The target is a bacterial acyl carrier protein.

Target sequence: MGLDTVELVMAVEDHFQIEIPDDIATTLDTVGLLHKFLVSQLQRRSLLPVDRARVFCELRDIICRQSGVEPEKVVPEAYFVRDLLLD

Starting minibinder: SEEKEKEFRRIYWRLKYKFWKMAAKKIKEEYEKQGGLSKEEKKEIRKSIKLEAEKEMRKVIKEIRKKFFA

Backbone model:
């Protein structure tokens, strides 16, 4: 996990107004894992079902903004380091 | 032993995360402090802070590894 991935985590925390514990952050290797964690945290605040697709779109926008990768590369199976080439 | 290697690997990743978190905060603060920075100026600030963090990280991890496996 390098500087790019840490900056992404911080940007995600700021956007969604959540805290991602350090221990958990180091385990979120793929876009899908981060998305799943986000949904679970946001659901704790909401009586209504979280819009999972909207959360994914917002996450994708953050990833593209922070890293410059093409949106079509941001899929749930993508690894931040191996596939999106974040350090 | 295998268990000791796994334990050190957990410590190693937590330390790396903390070092990069400090570097990221410093970069953000520097961008905000200076304002109006060109793309090239931002790139130089980021490069400088990243290099310093890598240098310090290598020193600390080397010492912790030495003590852990002593």
């Amino acid at each position: 996990m390098g500087l790019d991935t840490v900056e992404l985590v911080m940007a995600v925390e700021d956007h969604f107004q959540i805290e991602i514990p350090d221990d958990i952050a180091t385990t979120l290797d793929t876009v899908g894992l981060l998305h799943k964690f986000l949904v679970s945290q946001l659901q704790r605040r909401s009586l209504l079902p979280v819009d999972r697709a909207r959360v994914f779109c917002e996450l994708r926008d953050i990833i593209c903004r922070q890293s410059g990768v093409e949106p079509e590369k941001v899929v749930p199976e993508a690894y931040f380091v191996r596939d999106l080439l974040l350090d | 032993s295998e268990e000791k290697e796994k334990e050190f690997r957990r410590i190693y990743w937590r330390l790396k995360y903390k070092f990069w978190k400090m570097a990221a905060k410093k970069i953000k603060e520097e961008y905000e402090k200076q304002g109006g920075l060109s793309k090239e100026e931002k790139k130089e600030i980021r490069k400088s802070i990243k290099l310093e963090a890598e240098k310090e990280m290598r020193k600390v991890i080397k010492e912790i590894r030495k003590k852990f496996f002593a």

Every structure here, and every gain, loss or tie, is estimated by computation rather than measured.

Problem: The starting binder is the template. In its first helix, K21 lies against target V6 and forms a salt bridge with D22, while I27 rests on target L3. What do K21A and I27V do together?

Solution: Predicted binding is reduced. The shorter side chains only graze the target, A21 at V6 and M10, and V27 at E7. The bridge to D22 disappears, as do those from binder R14 and K28 to target D23 and D14. Lost charge pairing is a likely cause.

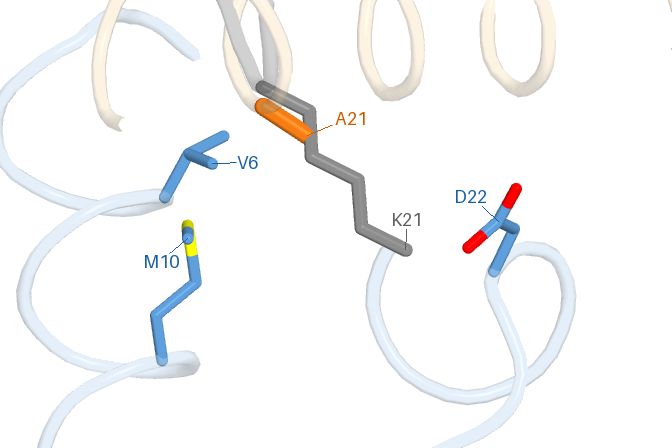
K21A beside target V6, M10 and D22, with the old side chain gray, the new one orange and the target blue. Throughout, dashed lines are the polar contacts of just the one model drawn; the description keeps to bonds found in a majority of the models.

Problem: Binder W13 brushes target M1 and T26. W20 covers target G2, L3 and V6 and hydrogen-bonds to the M1 backbone. How does a variant with W13A and W20Y fare?

Solution: The modelled interface improves, and this becomes the template. A13 just reaches T26, while Y20 covers the same patch without the hydrogen bond. Less bulk may fit better, though the contacts do not explain the gain.

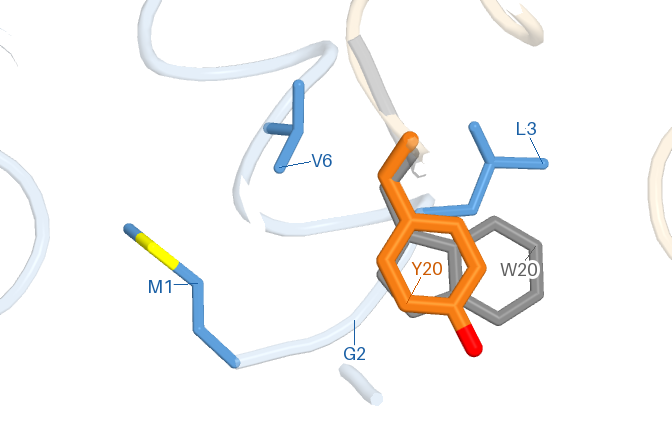
W20Y with target M1, G2, L3 and V6.

Problem: In the binder's second helix, R46 leans on target L3 and forms salt bridges with D4 and E7. What follows from R46S?

Solution: This mutation is expected to hurt. Serine hardly reaches L3 and loses the bridges, suggesting that this acidic spot needs a long, positive side chain.

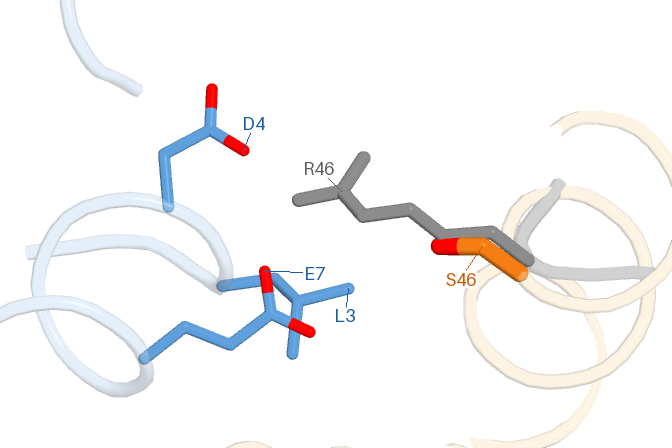
R46S with target L3, D4 and E7.

Problem: Binder R14 pairs with target D23, and Y17 spreads across target M1, V6, D22, A25 and T26. What is the effect of R14H with Y17R?

Solution: The predicted effect is negative. H14 makes no lasting contact, and R17 keeps only M1 and T26. Either loss could be responsible.

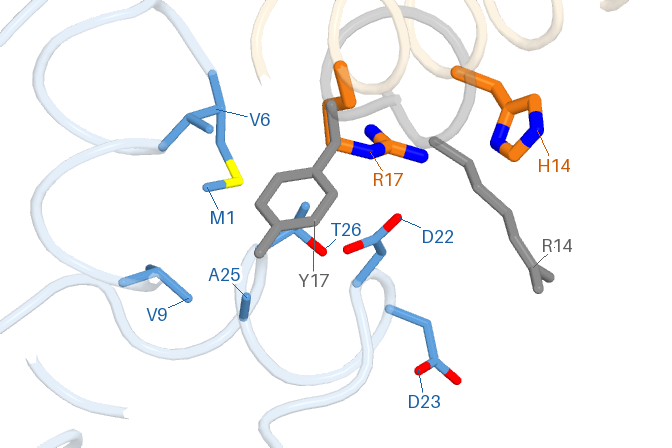
Y17R and R14H with target residues including V6, D22, D23 and T26.

Problem: Binder K21 bridges to target D22, and R46 to D4 and E7 while touching L3. What happens with K21W and R46Q?

Solution: Predicted binding is sharply reduced. W21 settles on target V6 and M10, and Q46 stays on L3, but neither is charged. Nonpolar contact apparently cannot replace their salt bridges.

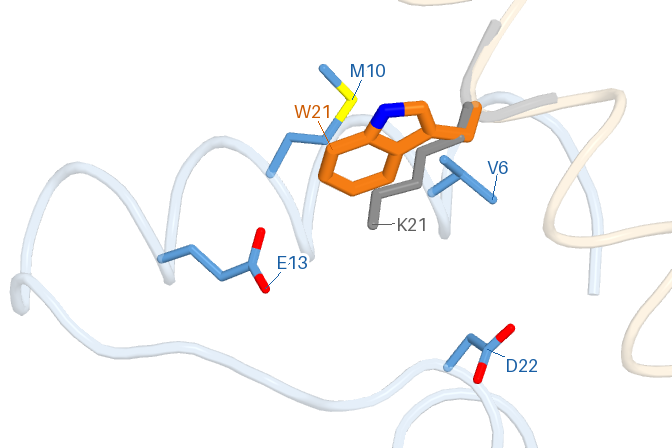
K21W with target V6, M10, E13 and D22.

Problem: Binder K16 only skims target M1, and K18 now only skims D22. How do K16R and K18Q compare?

Solution: The pair is expected to help and is carried into the template. R16 hydrogen-bonds to the M1 backbone, Q18 hydrogen-bonds to D22, and binder A24 gains contact with target E7. Turning glancing contacts into hydrogen bonds plausibly accounts for the gain.

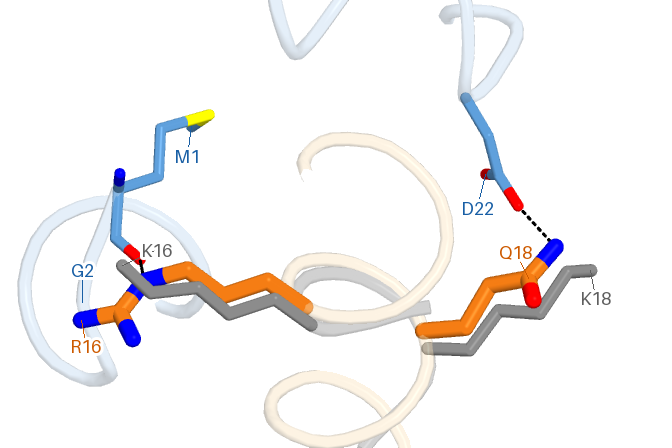
K16R and K18Q with target M1, G2 and D22.

Problem: Binder A13 now sits against target T26, and R16 bonds to the M1 backbone. What comes of A13T and R16H?

Solution: The modelled interface deteriorates. Both contacts survive, although binder A24 leaves target E7. So small a difference offers no firm explanation.

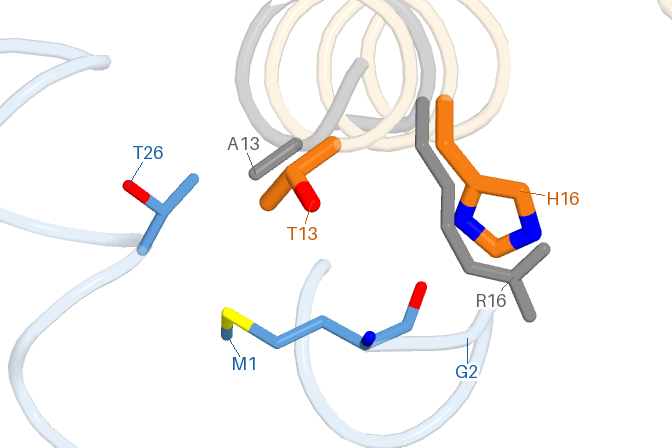
R16H and A13T with target M1, G2 and T26.

Problem: Binder Y20 covers target G2, L3 and V6, and A24 nestles against E7 and M10. What do Y20W and A24T bring?

Solution: The predicted effect is strongly negative. The contacts persist, and W20 even restores its bond to the M1 backbone. Two larger side chains one helical turn apart may crowd the interface, but the contacts do not show this.

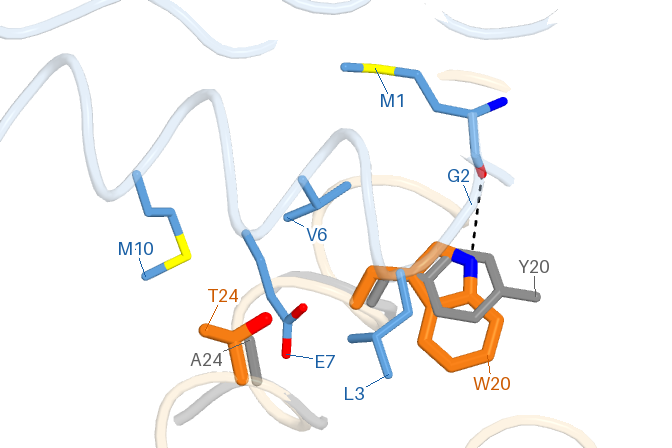
Y20W and A24T with target M1, G2, L3, V6, E7 and M10.

Problem: Binder K25 touches target M10. What does K25L do?

Solution: Predicted binding is essentially unchanged, so K25 stays. Leucine also touches M10, probably supplying what the carbon chain of lysine already did.

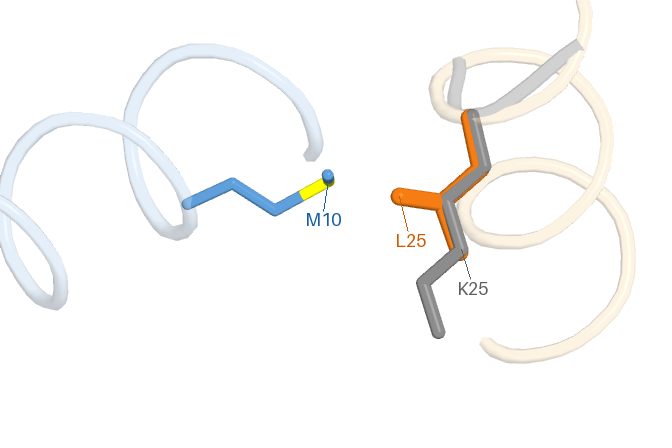
K25L with target M10.

Problem: Binder R16 bonds to the target's M1 backbone, and Y17 spans M1, V6, D22, A25 and T26. How does R16E with Y17F turn out?

Solution: The variant is expected to hurt binding. E16 keeps the bond and, like binder Y20, now presses against M1, while F17 trades target T26 for V9. However, binder R14 and Q18 lose their polar links to D23 and D22. Those losses, or added negative charge near an acidic target, could explain it.

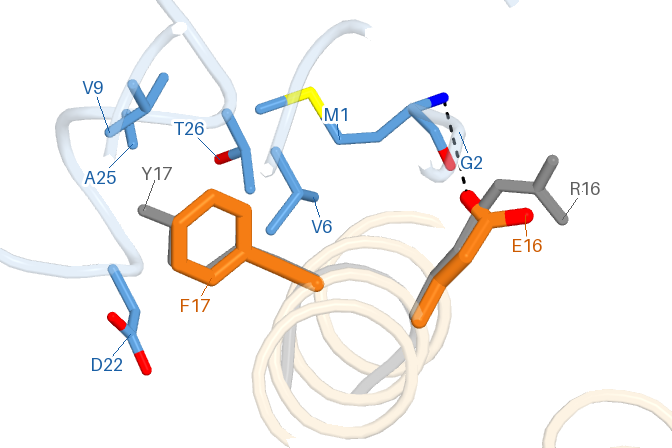
Y17F and R16E with target residues including M1, V6, V9, D22 and T26.

Problem: Binder E2 has no persistent contact with the target. What is the result of E2R?

Solution: The predicted effect is neutral, and E2 remains. Arginine makes no contact either, so the charge reversal is probably too distant to matter.

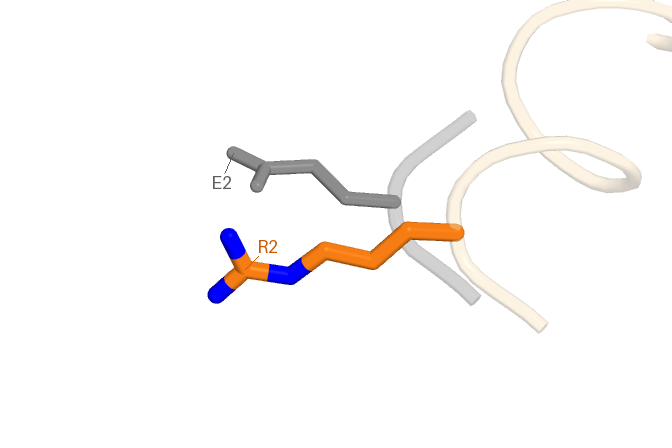
E2R, with no target residue near enough to draw.

Problem: Binder R14 lies against target D23 and bridges to it, while R16 bonds to the M1 backbone. What about R14F with R16H?

Solution: Predicted binding is reduced. H16 keeps the bond, but F14 loses touch with the target and binder A24 leaves E7. A ring may fit position 14 poorly, although R16H also appeared in an earlier setback.

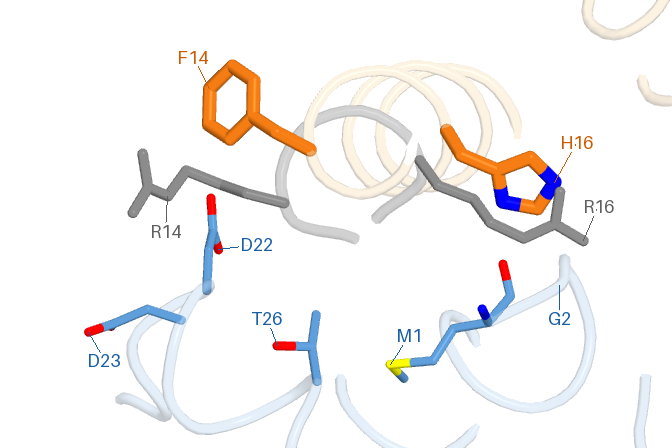
R16H and R14F with target M1, G2, D22, D23 and T26.

Problem: Binder K21 touches target M10 and bridges to D22, while R46 engages L3, D4 and E7. How do K21L and R46V perform?

Solution: The modelled interface deteriorates badly. L21 meets V6 and M10, V46 scarcely reaches L3, and their bridges vanish. Binder R14 also loses its bridge to D23, and A24 its contact with E7. Again, removing positive charge seems costly.

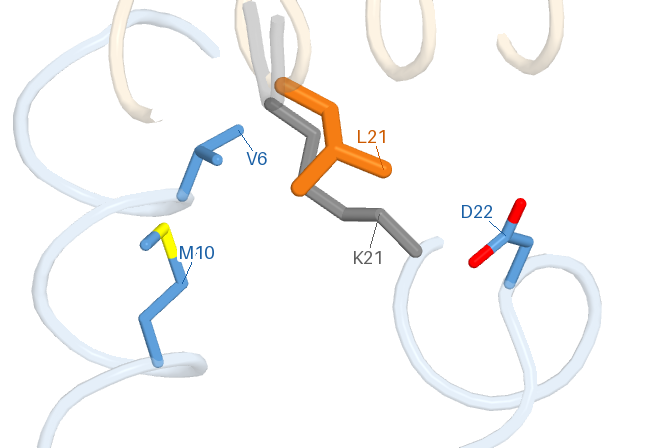
K21L with target V6, M10 and D22.

Problem: Binder R14 contacts target D23 through both packing and a salt bridge. What does R14L do alone?

Solution: Predicted binding is improved, and L14 joins the template. Leucine gives up the bridge but lies against both D22 and D23. Since histidine and phenylalanine failed to hold contact here, fit may matter more than charge at this position.

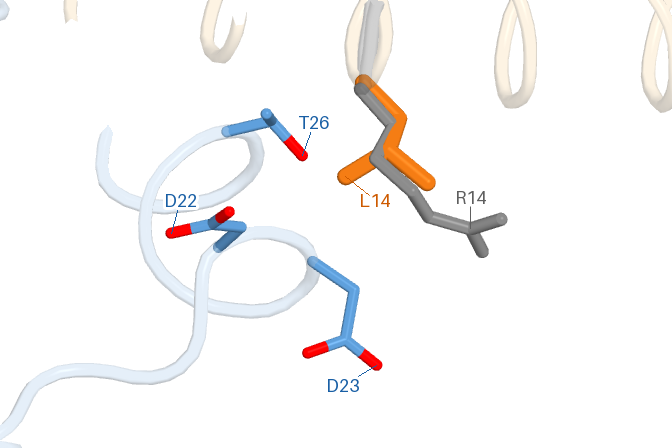
R14L with target D22, D23 and T26.

Problem: Binder E29 makes no sustained contact with the target. How does E29R fare?

Solution: The modelled interface is about as good as before, and E29 is retained. R29 finds no partner, so extra positive charge seems of little use without an acid in reach.

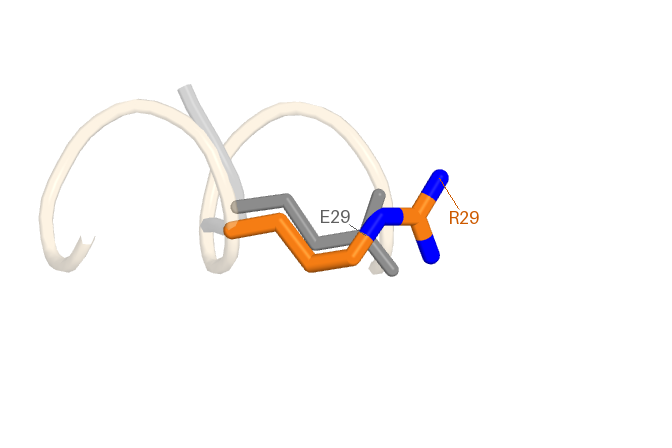
E29R, with no target residue within drawing range.

Problem: Binder A23 grazes target L3, while second-helix K50 rests on L3 and bridges to D87. What follows from A23E and K50H?

Solution: The predicted effect is negative. E23 gains a firmer contact with L3, and binder K21 meets V6. But H50 loses the bridge and most of its hold on L3, and binder R16 loses its bond to M1. These losses probably outweigh the new packing.

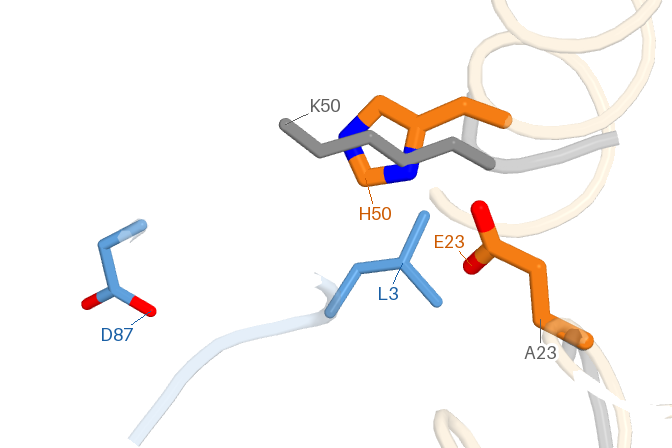
K50H and A23E with target L3 and D87.

Problem: Binder Y17 spans target M1, V6, D22, A25 and T26, and K21 bridges to D22. What happens with Y17G and K21R?

Solution: Predicted binding holds roughly level, so the template stands. G17 only brushes V6 and D22, and binder L14 and Q18 lose their links to D22. R21, however, lies along target V6, M10 and D22, bridges to E13 and D22, and hydrogen-bonds to the I20 backbone. Binder R10 and A13 also reach target D23, R10 with a salt bridge. These gains may offset the missing ring.

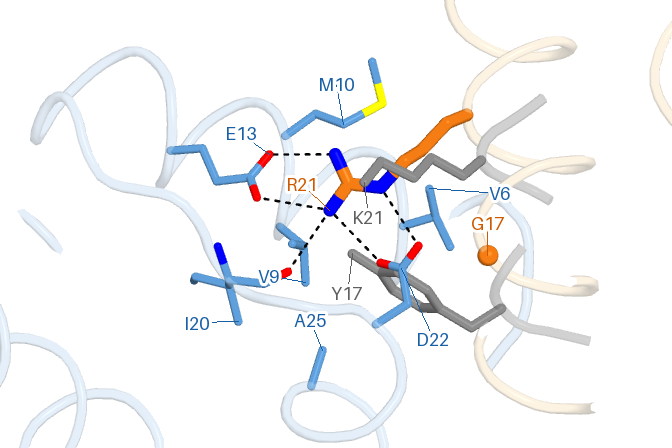
K21R and Y17G with target residues including V6, M10, E13, I20 and D22.

Problem: With binder Y17 across that same patch and K21 paired with target D22, what do Y17F and K21W do?

Solution: They are expected to hurt considerably. F17 keeps the tyrosine's contacts, W21 meets target V6, M10 and E13, and binder K25 gains M10, but the bridge to D22 is gone. Every variant with an uncharged residue at 21 has fared worse, which points to that charge, although each carried a second mutation.

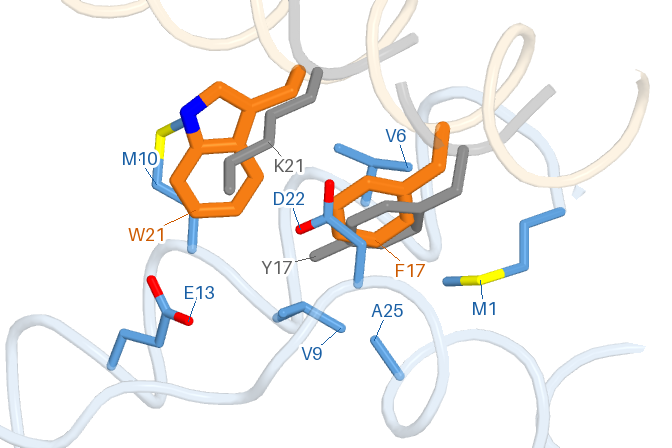
Y17F and K21W with target residues including V6, M10, E13 and D22.

The best design combines W13A, R14L, K16R, K18Q and W20Y. Its predicted binding is far better than that of the start, and its interface is modelled with confidence.

Final sequence: SEEKEKEFRRIYALLRYQFYKMAAKKIKEEYEKQGGLSKEEKKEIRKSIKLEAEKEMRKVIKEIRKKFFA

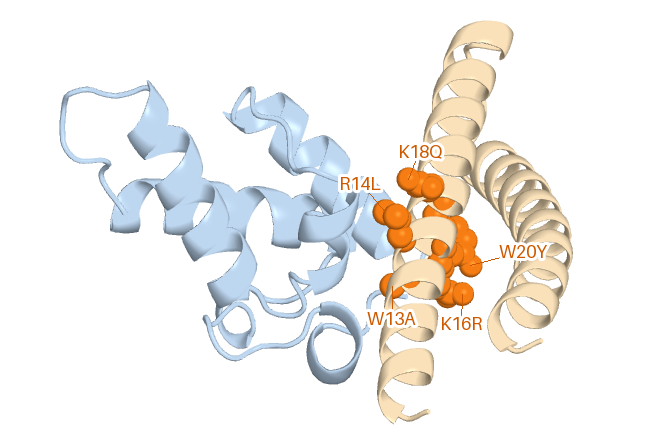
The final complex, with the target pale blue, the binder pale orange and the changed side chains as orange spheres.

Against this target, the predictions favor nonpolar packing flanked by well-placed positive charges. Binder Y17 and Y20 cover the region around target M1, L3, V6 and T26, supported by I27 on L3 and a small A24 on M10. Long, basic side chains suit binder positions 21, facing target D22, and 46, facing D4 and E7, while K28 and K50 pair with D14 and D87. Leucine is preferred at binder position 14, and R16 and Q18 together supply hydrogen bonds to the target's M1 backbone and D22.

The predictions discourage removing the charge at binder positions 21 or 46 and, less certainly, placing rings at 14, replacing R16, or enlarging 20 and 24 together. Positive charge added away from the interface brings no predicted benefit.